An arginine projects from a loop of vacuolar protein-sorting-associated protein 25 (Vps25) from Polyphaga, placing a positive charge beside a nonpolar patch of tryptophan, phenylalanine and proline. This surface is the target for a helical minibinder of 72 residues. Nothing here rests on measurement: every structure and every effect on binding is a computed prediction.

Target sequence: MPDNTAMEWPWQYQFPPFFTLQPHTETRTRQLSTWHNLVLDYFRTTRQYKLDLGEAQRLALFNNTEINRKCDREFILIILEELEKTKNSAPLDKTRNRWEIYWHTLQEWADIIYSYIVNRGATGSVLTFYELTHGDDVTEEEFKGMDDNILLKVLRVLEEQRKCTVMLYDDQQGVKFF

Starting binder: MKERLSEIRRELLKAIRNLNFDEFWEYLSKQYKELFEELREEGMSEEEAKELLDEFVQEVVEEYLDYKEKNQ

The predicted pose of the binder on its target:
């Protein structure tokens, strides 16, 4: 079984107070900054894009069983809201129970994909969403395997910048870059 | 036990005065681990040790921040 968890866990993950919101502003600011990076690294290395608060406490990310410490639901929400301030997360609806995690912001993903297209000389051609994320040419690219819903959001950023046109007709999902 | 922790706290505060916050925080985490193991070896339950050391951590943090504020 390949090990896809080539993640470096910070030393704070083994420090029990790390799992409880710290009362002093300076400790809390550092704590939340570390959680910010840890969450993004976790989702990047596991290639996951979604987090459900009802299940979050069971993730190794928020539950260190070696020291018997876990983040409570309220603290996890605070962490997600810190990510939201930097456009690294967004709730899926008004209940704020389900979240998307963007280890590159949508703008950063847009820049990454557009640079790839320009560097390959692929402007002017129509690509399917499948070709863009699962084609033979993208096996080494960070956006390989990106969820179609996230990809659409990223392409909409480029479309607003007039760098592509998204085509969603009947059973076809495609994009033409300029 | 509080007397021993008070002595350890004083020694920690001397060692950390020249540390920036990140160095302090990491140093404190190492001390937490060592103290937890000592308390467990002396027979303290896991819950009691965690509660005591979490309070101890907050006391040390408060004194470190007070020191840095006064000596900026």
């Amino acid at each position: 079984m390949p090990d896809n968890t080539a993640m470096e866990w910070p030393w704070q993950y083994q420090f029990p107070p790390f799992f409880t919101l710290q009362p002093h502003t300076e400790t809390r600011t550092r704590q939340l900054s570390t959680w910010h990076n840890l969450v993004l690294d976790y989702f990047r290395t596991t290639r996951q894009y979604k987090l459900d608060l009802g299940e979050a406490q069971r993730l190794a990310l928020f539950n260190n069983t070696e020291i018997n410490r876990k983040c409570d639901r309220e603290f996890i929400l605070i962490i997600l809201e810190e990510l939201e301030k930097t456009k690294n997360s967004a709730p899926l609806d008004k209940t704020r129970n389900r979240w998307e995690i963007y280890w590159h912001t949508l703008q950063e993903w847009a820049d990454i994909i557009y640079s790839y297209i320009v560097n390959r000389g692929a402007t002017g051609s129509v690509l399917t969403f499948y070709e863009l994320t699962h084609g033979d040419d993208v096996t080494e690219e960070e956006f390989k395997g990106m969820d179609d819903n996230i990809l659409l959001k990223v392409l909409r950023v480029l479309e607003e910048q007039r760098k592509c046109t998204v085509m969603l007709y009947d059973d076809q999902q495609g994009v033409k870059f300029f | 036990m509080k007397e021993r922790l008070s002595e350890i706290r004083r020694e920690l505060l001397k060692a950390i005065r020249n540390l920036n916050f990140d160095e302090f925080w990491e140093y404190l985490s190492k001390q937490y681990k060592e103290l937890f193991e000592e308390l467990r070896e002396e027979g303290m339950s896991e819950e009691e040790a965690k509660e005591l050391l979490d309070e101890f951590v907050q006391e040390v943090v408060e004194e470190y921040l007070d020191y840095k504020e006064k000596n900026q």

The binder meets the target with its second and third helices. From helix 2, Trp25, Ser29 and Tyr32 cover the patch formed by target Trp11, Phe15, Pro16 and Pro17. Helix 3 runs from the loop arginine, target Arg69, toward target Pro23 and His24. Each mutant is made from, and compared with, the current lead, which is initially the starting binder.

## Mutant 1: Phe21→Tyr

The binder bearing Phe21→Tyr is predicted to hold the target far less well than the current lead. Phe21, on helix 2, rests against target Glu26, Thr27 and Arg30. Tyrosine adds only a hydroxyl, yet the mutant cannot be placed reliably on the target. The hydroxyl may be hard to accommodate among the surrounding side chains.

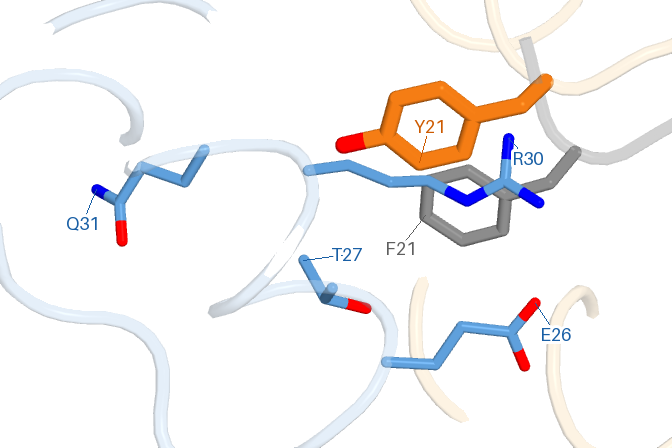
Phe21→Tyr beside target Glu26, Thr27 and Arg30, with the old side chain gray, the new one orange and target residues blue. These views use one predicted model apiece and draw its polar contacts as dashes; the discussion ignores those that don't recur across predictions.

## Mutant 2: Val61→Ile

Val61→Ile reduces predicted binding. Val61, on helix 3, touches target His24. Isoleucine keeps the branched shape and adds one carbon, which might crowd this spot, but there is no dependable model of the complex to confirm it.

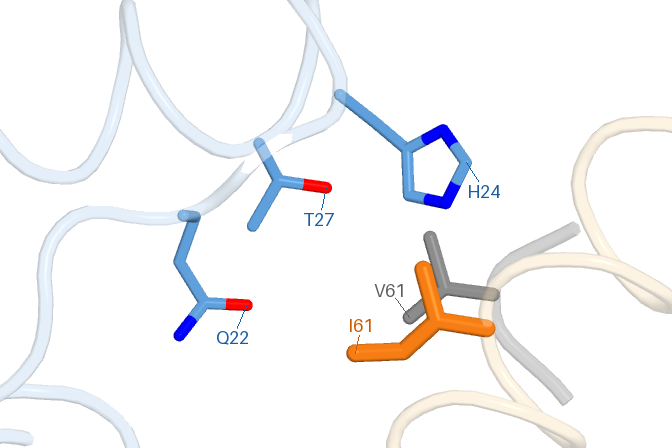
Val61→Ile near target Gln22, His24 and Thr27.

## Mutant 3: Tyr32→Val

For binding to the target, Tyr32→Val is computed to be highly detrimental. The tyrosine lies across target Phe15, Pro16 and Pro17 and hydrogen bonds to Arg69. Aromatic rings pair well with proline rings, and valine is probably too short to cover the same surface. No convincing bound arrangement emerges.

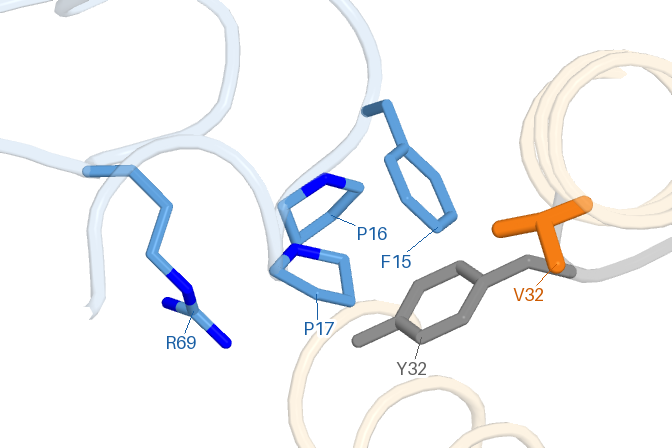
Tyr32→Val with target Phe15, Pro16, Pro17 and Arg69.

## Mutant 4: Asp22→Ser + Glu26→Gln + Val61→Glu

Asp22→Ser + Glu26→Gln + Val61→Glu leaves a much weaker predicted binder, whose position on the target is uncertain. In the lead, Asp22 forms a salt bridge with target Arg30, binder Glu26 touches target Trp11, and Val61 meets target His24. Removing an ion pair or charging a nonpolar contact could each be costly, but the effects cannot be separated.

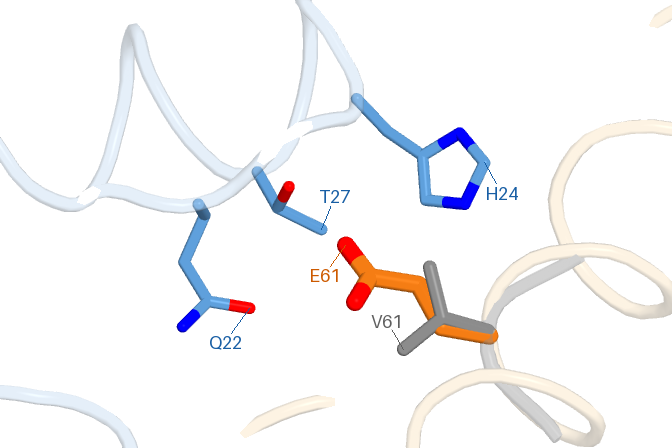
Val61→Glu, laid onto the earlier design's pose, near target Gln22, His24 and Thr27.

## Mutant 5: Glu26→Arg

The binder bearing Glu26→Arg is predicted to stick better than the current lead. Both side chains lie against target Trp11, so the partner is unchanged while the chemistry differs. The electron-rich indole ring plausibly prefers arginine to a negatively charged carboxylate. This mutant becomes the lead.

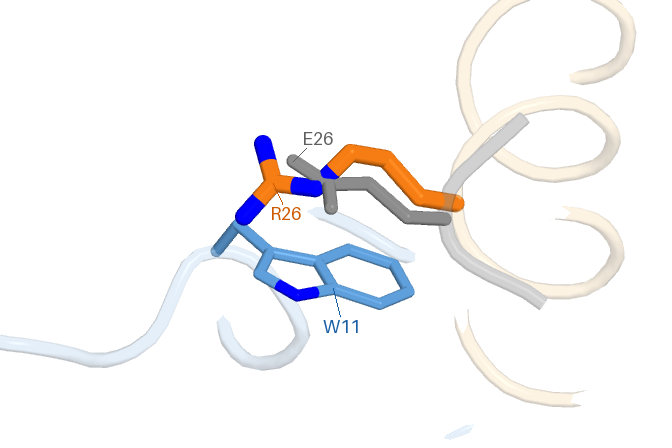
Binder Glu26→Arg beside target Trp11.

## Mutant 6: Leu28→Ala

The computed effect of Leu28→Ala is to reduce binding. Leu28 only grazes target Phe15, and the mutant has no well-defined docking, so direct contacts explain little. The leucine may instead support helix 2 within the binder's own fold.

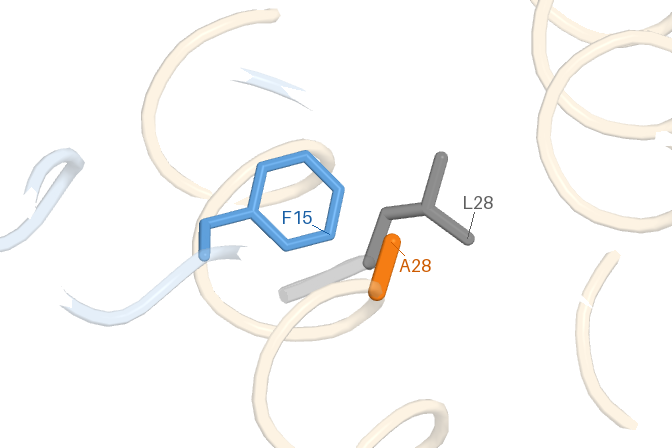
Leu28→Ala near target Phe15.

## Mutant 7: Lys50→Gln

For predicted binding, Lys50→Gln is strongly beneficial. Lys50, on helix 3, hydrogen bonds to the backbone of target Asn68, but it also brings its positive charge close to target Arg69. The neutral glutamine stays against Arg69, hydrogen bonds to it and to the backbone of target Ile67, and touches target Pro16.

Replacing repulsion with a hydrogen bond probably accounts for the gain, which comes even though binder Tyr32 gives up its own hydrogen bond to Arg69. Gln50 joins Arg26 in the lead.

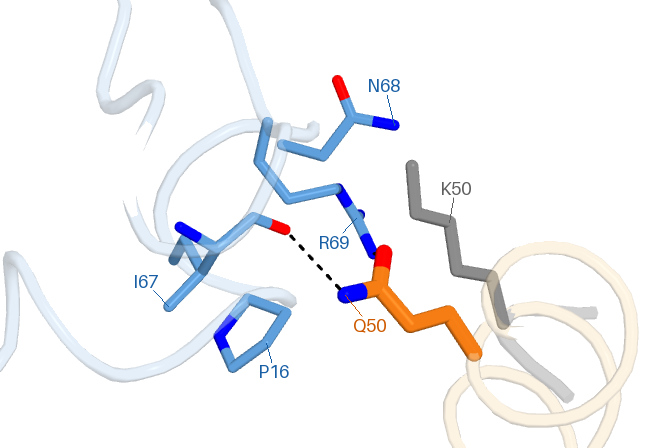
Lys50→Gln with target Pro16, Ile67, Asn68 and Arg69.

## Mutant 8: Phe21→Gln + Asp22→His + Gln58→His

Phe21→Gln + Asp22→His + Gln58→His leaves the binder far weaker in prediction, without a trustworthy bound structure. The substitutions remove the ring that meets target Glu26, Thr27 and Arg30, the carboxylate paired with Arg30, and the amide bonded to target Gln22. Any of these losses may contribute.

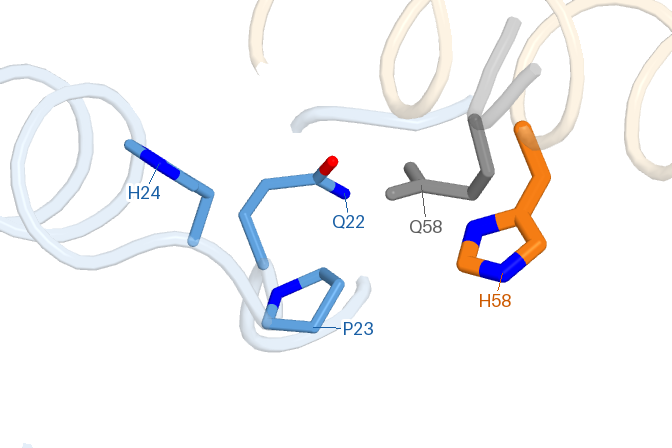
Gln58→His beside target Gln22, Pro23 and His24.

## Mutant 9: Phe21→Tyr

The binder bearing Phe21→Tyr, now alongside Arg26 and Gln50, is expected to bind less well than the current lead. This time the contacts can be examined. Tyr21 retains target Arg30 but loses target Glu26 and Thr27. On helix 3, Val61 also parts from target Thr27, and Leu65 from target Glu26, suggesting that the hydroxyl displaces this whole end of the interface.

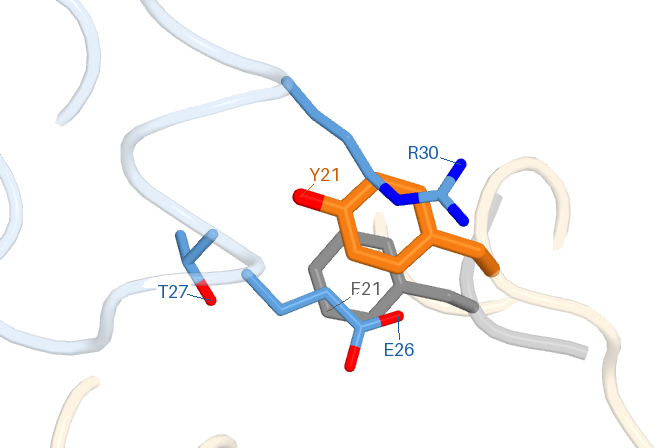
Phe21→Tyr with target Glu26, Thr27 and Arg30.

## Mutant 10: Gln31→Thr + Gln58→Val + Leu65→Phe

Gln31→Thr + Gln58→Val + Leu65→Phe improves predicted binding. Binder position 31 has no persistent target contact before or after. Val58 stays against target Pro23 without the glutamine's hydrogen bond to target Gln22, while Phe65 takes over the leucine's contacts with target His24 and Glu26.

Elsewhere, Asp22 loses its salt bridge to target Arg30, Val61 its contact with target Thr27, and Glu62 its contact with target His24. Better nonpolar packing along helix 3 may outweigh these losses, though no single substitution can be credited. All three are carried forward.

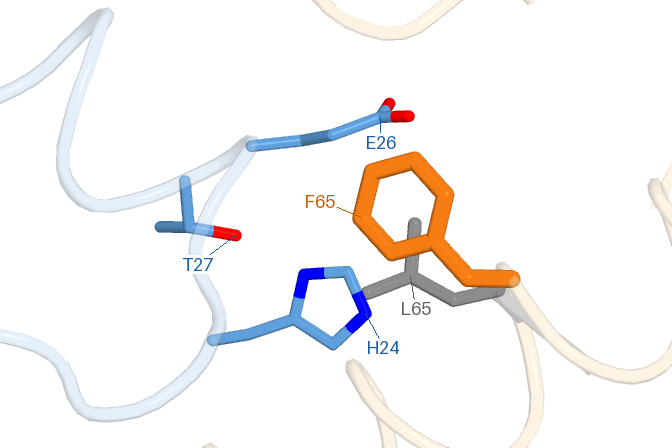
Leu65→Phe beside target His24, Glu26 and Thr27.

## Mutant 11: Arg26→Tyr

For binding to the target, Arg26→Tyr is predicted to be about neutral. Tyrosine lies against target Trp11 just as arginine does. A positive charge thus seems unnecessary here, and the earlier gain may reflect removal of the glutamate or the arrival of a broad, flat group beside the indole. The lead keeps Arg26.

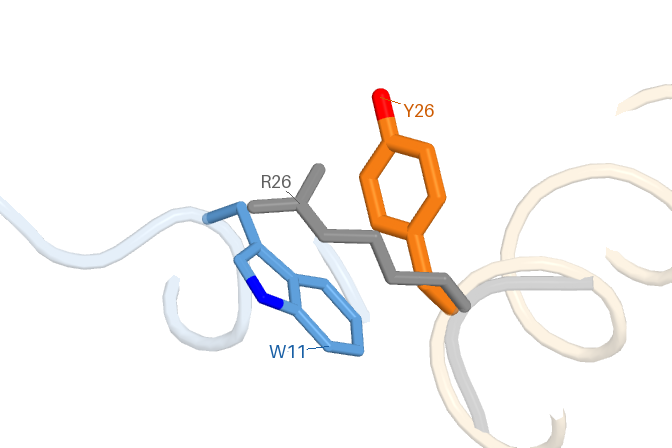
Arg26→Tyr next to target Trp11.

## Mutant 12: Arg26→Leu + Tyr32→Phe + Val61→Ile

Arg26→Leu + Tyr32→Phe + Val61→Ile leaves a weaker predicted binder. All three positions keep their partners, and Ile61 also reaches target Thr27. Binder Asp22 regains its salt bridge, Trp25 gains target Gln22 and Val57 gains target Phe15, while Gln50 loses target Pro16.

These contacts do not readily explain the decline. Val61→Ile is a suspect because it is unfavorable alone in mutant 2, but its share here is unknown.

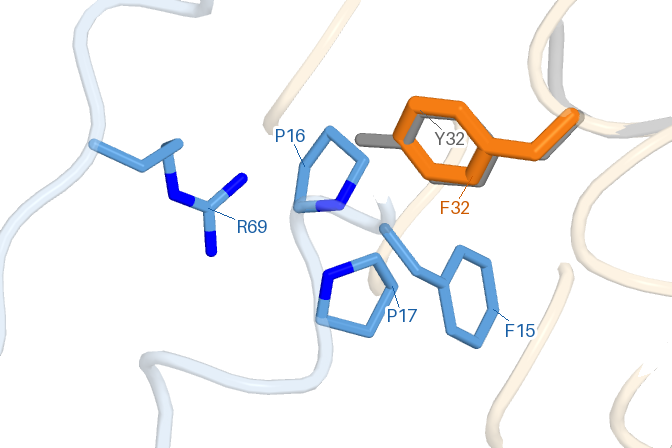
Tyr32→Phe with target Phe15, Pro16, Pro17 and Arg69.

## Mutant 13: Tyr32→Arg

With Tyr32→Arg, the modelled binder holds the target less well than the current lead. Arginine still spans target Phe15, Pro16 and Pro17, but it puts a positive charge near target Arg69, and binder Gln50 no longer nestles against Pro16 and Arg69. As with Lys50, repulsion between like charges is a likely cause.

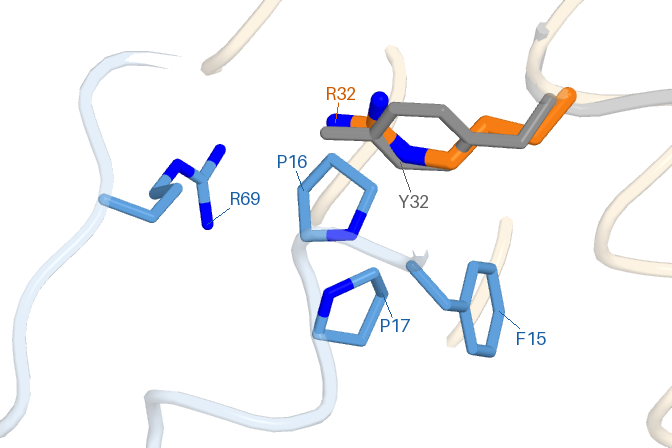
Tyr32→Arg near target Phe15, Pro16, Pro17 and Arg69.

## Mutant 14: Leu28→Gly + Glu46→Val + Asp54→Pro

Leu28→Gly + Glu46→Val + Asp54→Pro sharply reduces computed binding, and no credible complex is found. In the lead, Leu28 brushes target Phe15, Glu46 hydrogen bonds to target Asn68, and Asp54 forms a salt bridge with target Arg69. Besides removing these side chains, the mutant places glycine and proline within helices, where both tend to be destabilizing, so the fold itself may suffer.

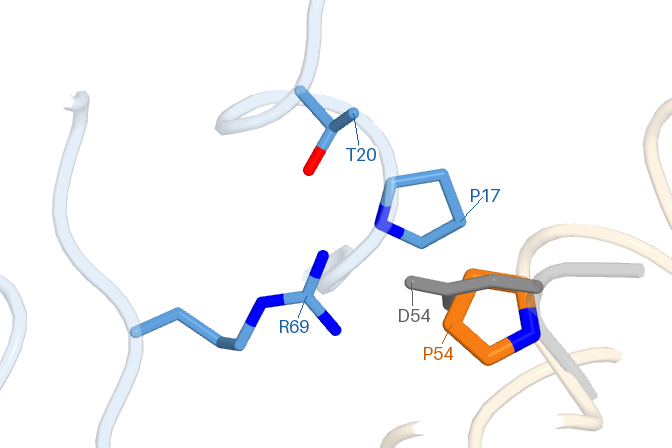
Asp54→Pro, laid onto the earlier design's pose, near target Pro17, Thr20 and Arg69.

## Mutant 15: Glu46→Ala

For predicted binding, Glu46→Ala is essentially neutral. Alanine at this helix 3 position gives up the hydrogen bond to target Asn68 and makes no lasting contact in its place. The bond appears to be worth little, as is common when water can satisfy both partners. The lead is unchanged.

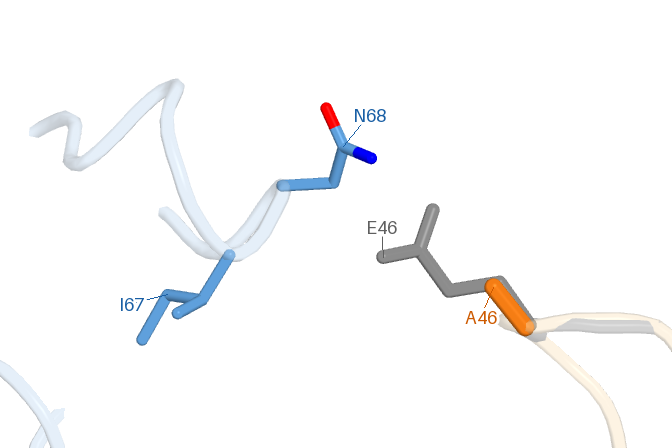
Glu46→Ala beside target Ile67 and Asn68.

## Mutant 16: Phe21→Tyr + Trp25→Met + Glu63→Leu

Phe21→Tyr + Trp25→Met + Glu63→Leu leaves predicted affinity about equal to that of the current lead. Tyr21 keeps target Arg30 and Met25 keeps target Trp11 and Phe15, but both lose target Thr27. Binder position 63 has no stable contact in either form. Val57 gains target Phe15, and Gln50 loses target Pro16.

Since Phe21→Tyr alone is unfavorable in earlier leads, its cost appears to depend on context. The flexible methionine might make room for it, although other differences in the background could be responsible. None of the three is adopted.

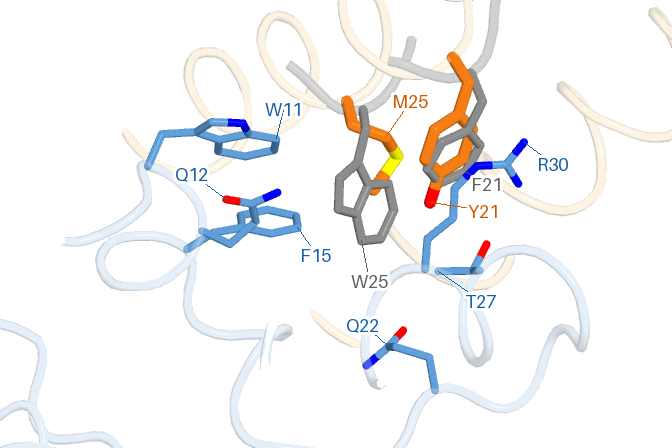
Trp25→Met and Phe21→Tyr with target Trp11, Phe15, Thr27 and Arg30.

## Mutant 17: Asp54→Val

The binder bearing Asp54→Val is predicted to stick less well than the current lead. The salt bridge to target Arg69 disappears, and valine only skims that residue and target Pro17. Binder Gln50 also loses its hydrogen bond and packing with Arg69, while Glu46 gains packing against target Asn68. The aspartate may therefore both balance the arginine's charge and hold it in place for Gln50.

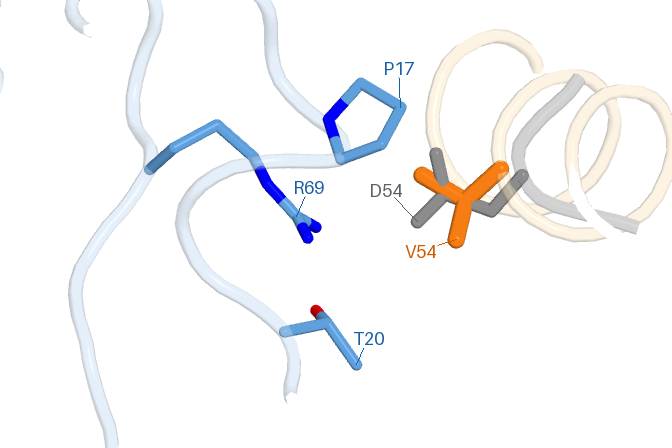
Asp54→Val near target Pro17, Thr20 and Arg69.

## Mutant 18: Tyr32→Asp + Glu46→Ser + Gln50→Ala

Tyr32→Asp + Glu46→Ser + Gln50→Ala greatly reduces predicted binding and leaves the bound geometry unresolved. A small charged group replaces the ring over target Phe15, Pro16 and Pro17, and alanine cannot reproduce the glutamine's hydrogen bonds to target Ile67 and Arg69. Because the bond from Glu46 to target Asn68 seems dispensable, positions 32 and 50 are the likelier causes, though neither is isolated here.

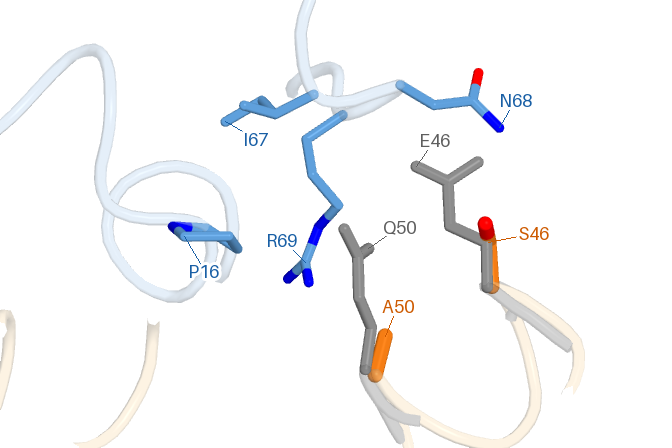
Gln50→Ala and Glu46→Ser, laid onto the earlier design's pose, with target Pro16, Ile67, Asn68 and Arg69.

## The resulting design

The best design is mutant 10, which carries Glu26→Arg + Gln31→Thr + Lys50→Gln + Gln58→Val + Leu65→Phe. It is predicted to bind far better than the starting binder, and its interface is modelled with confidence.

Final sequence: MKERLSEIRRELLKAIRNLNFDEFWRYLSKTYKELFEELREEGMSEEEAQELLDEFVVEVVEEYFDYKEKNQ

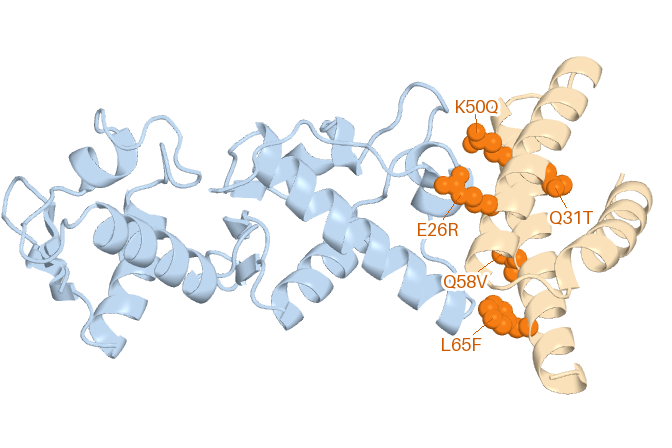
The whole final complex, with the target pale blue, the binder pale orange and the side chains that differ from the start as orange spheres.

Around target Arg69, the predictions favor an acidic residue at binder position 54 and a neutral hydrogen-bonding glutamine at 50. Over the nonpolar patch they favor tyrosine at 32 and, beside target Trp11, arginine or tyrosine at 26. Binder Trp25, Ser29 and Val57 complete this cover, although none is varied alone. Toward target Pro23, His24 and Thr27, the preferred side chains are nonpolar: phenylalanine at 21, valine at 61 and, on the evidence of a combined mutant, valine at 58 and phenylalanine at 65.

The predictions disfavor positive charge near target Arg69, a small residue at binder position 32, isoleucine at 61, shortening of Leu28, and tyrosine at 21 as a lone substitution. Glycine and proline within the contacting helices are probably best avoided as well.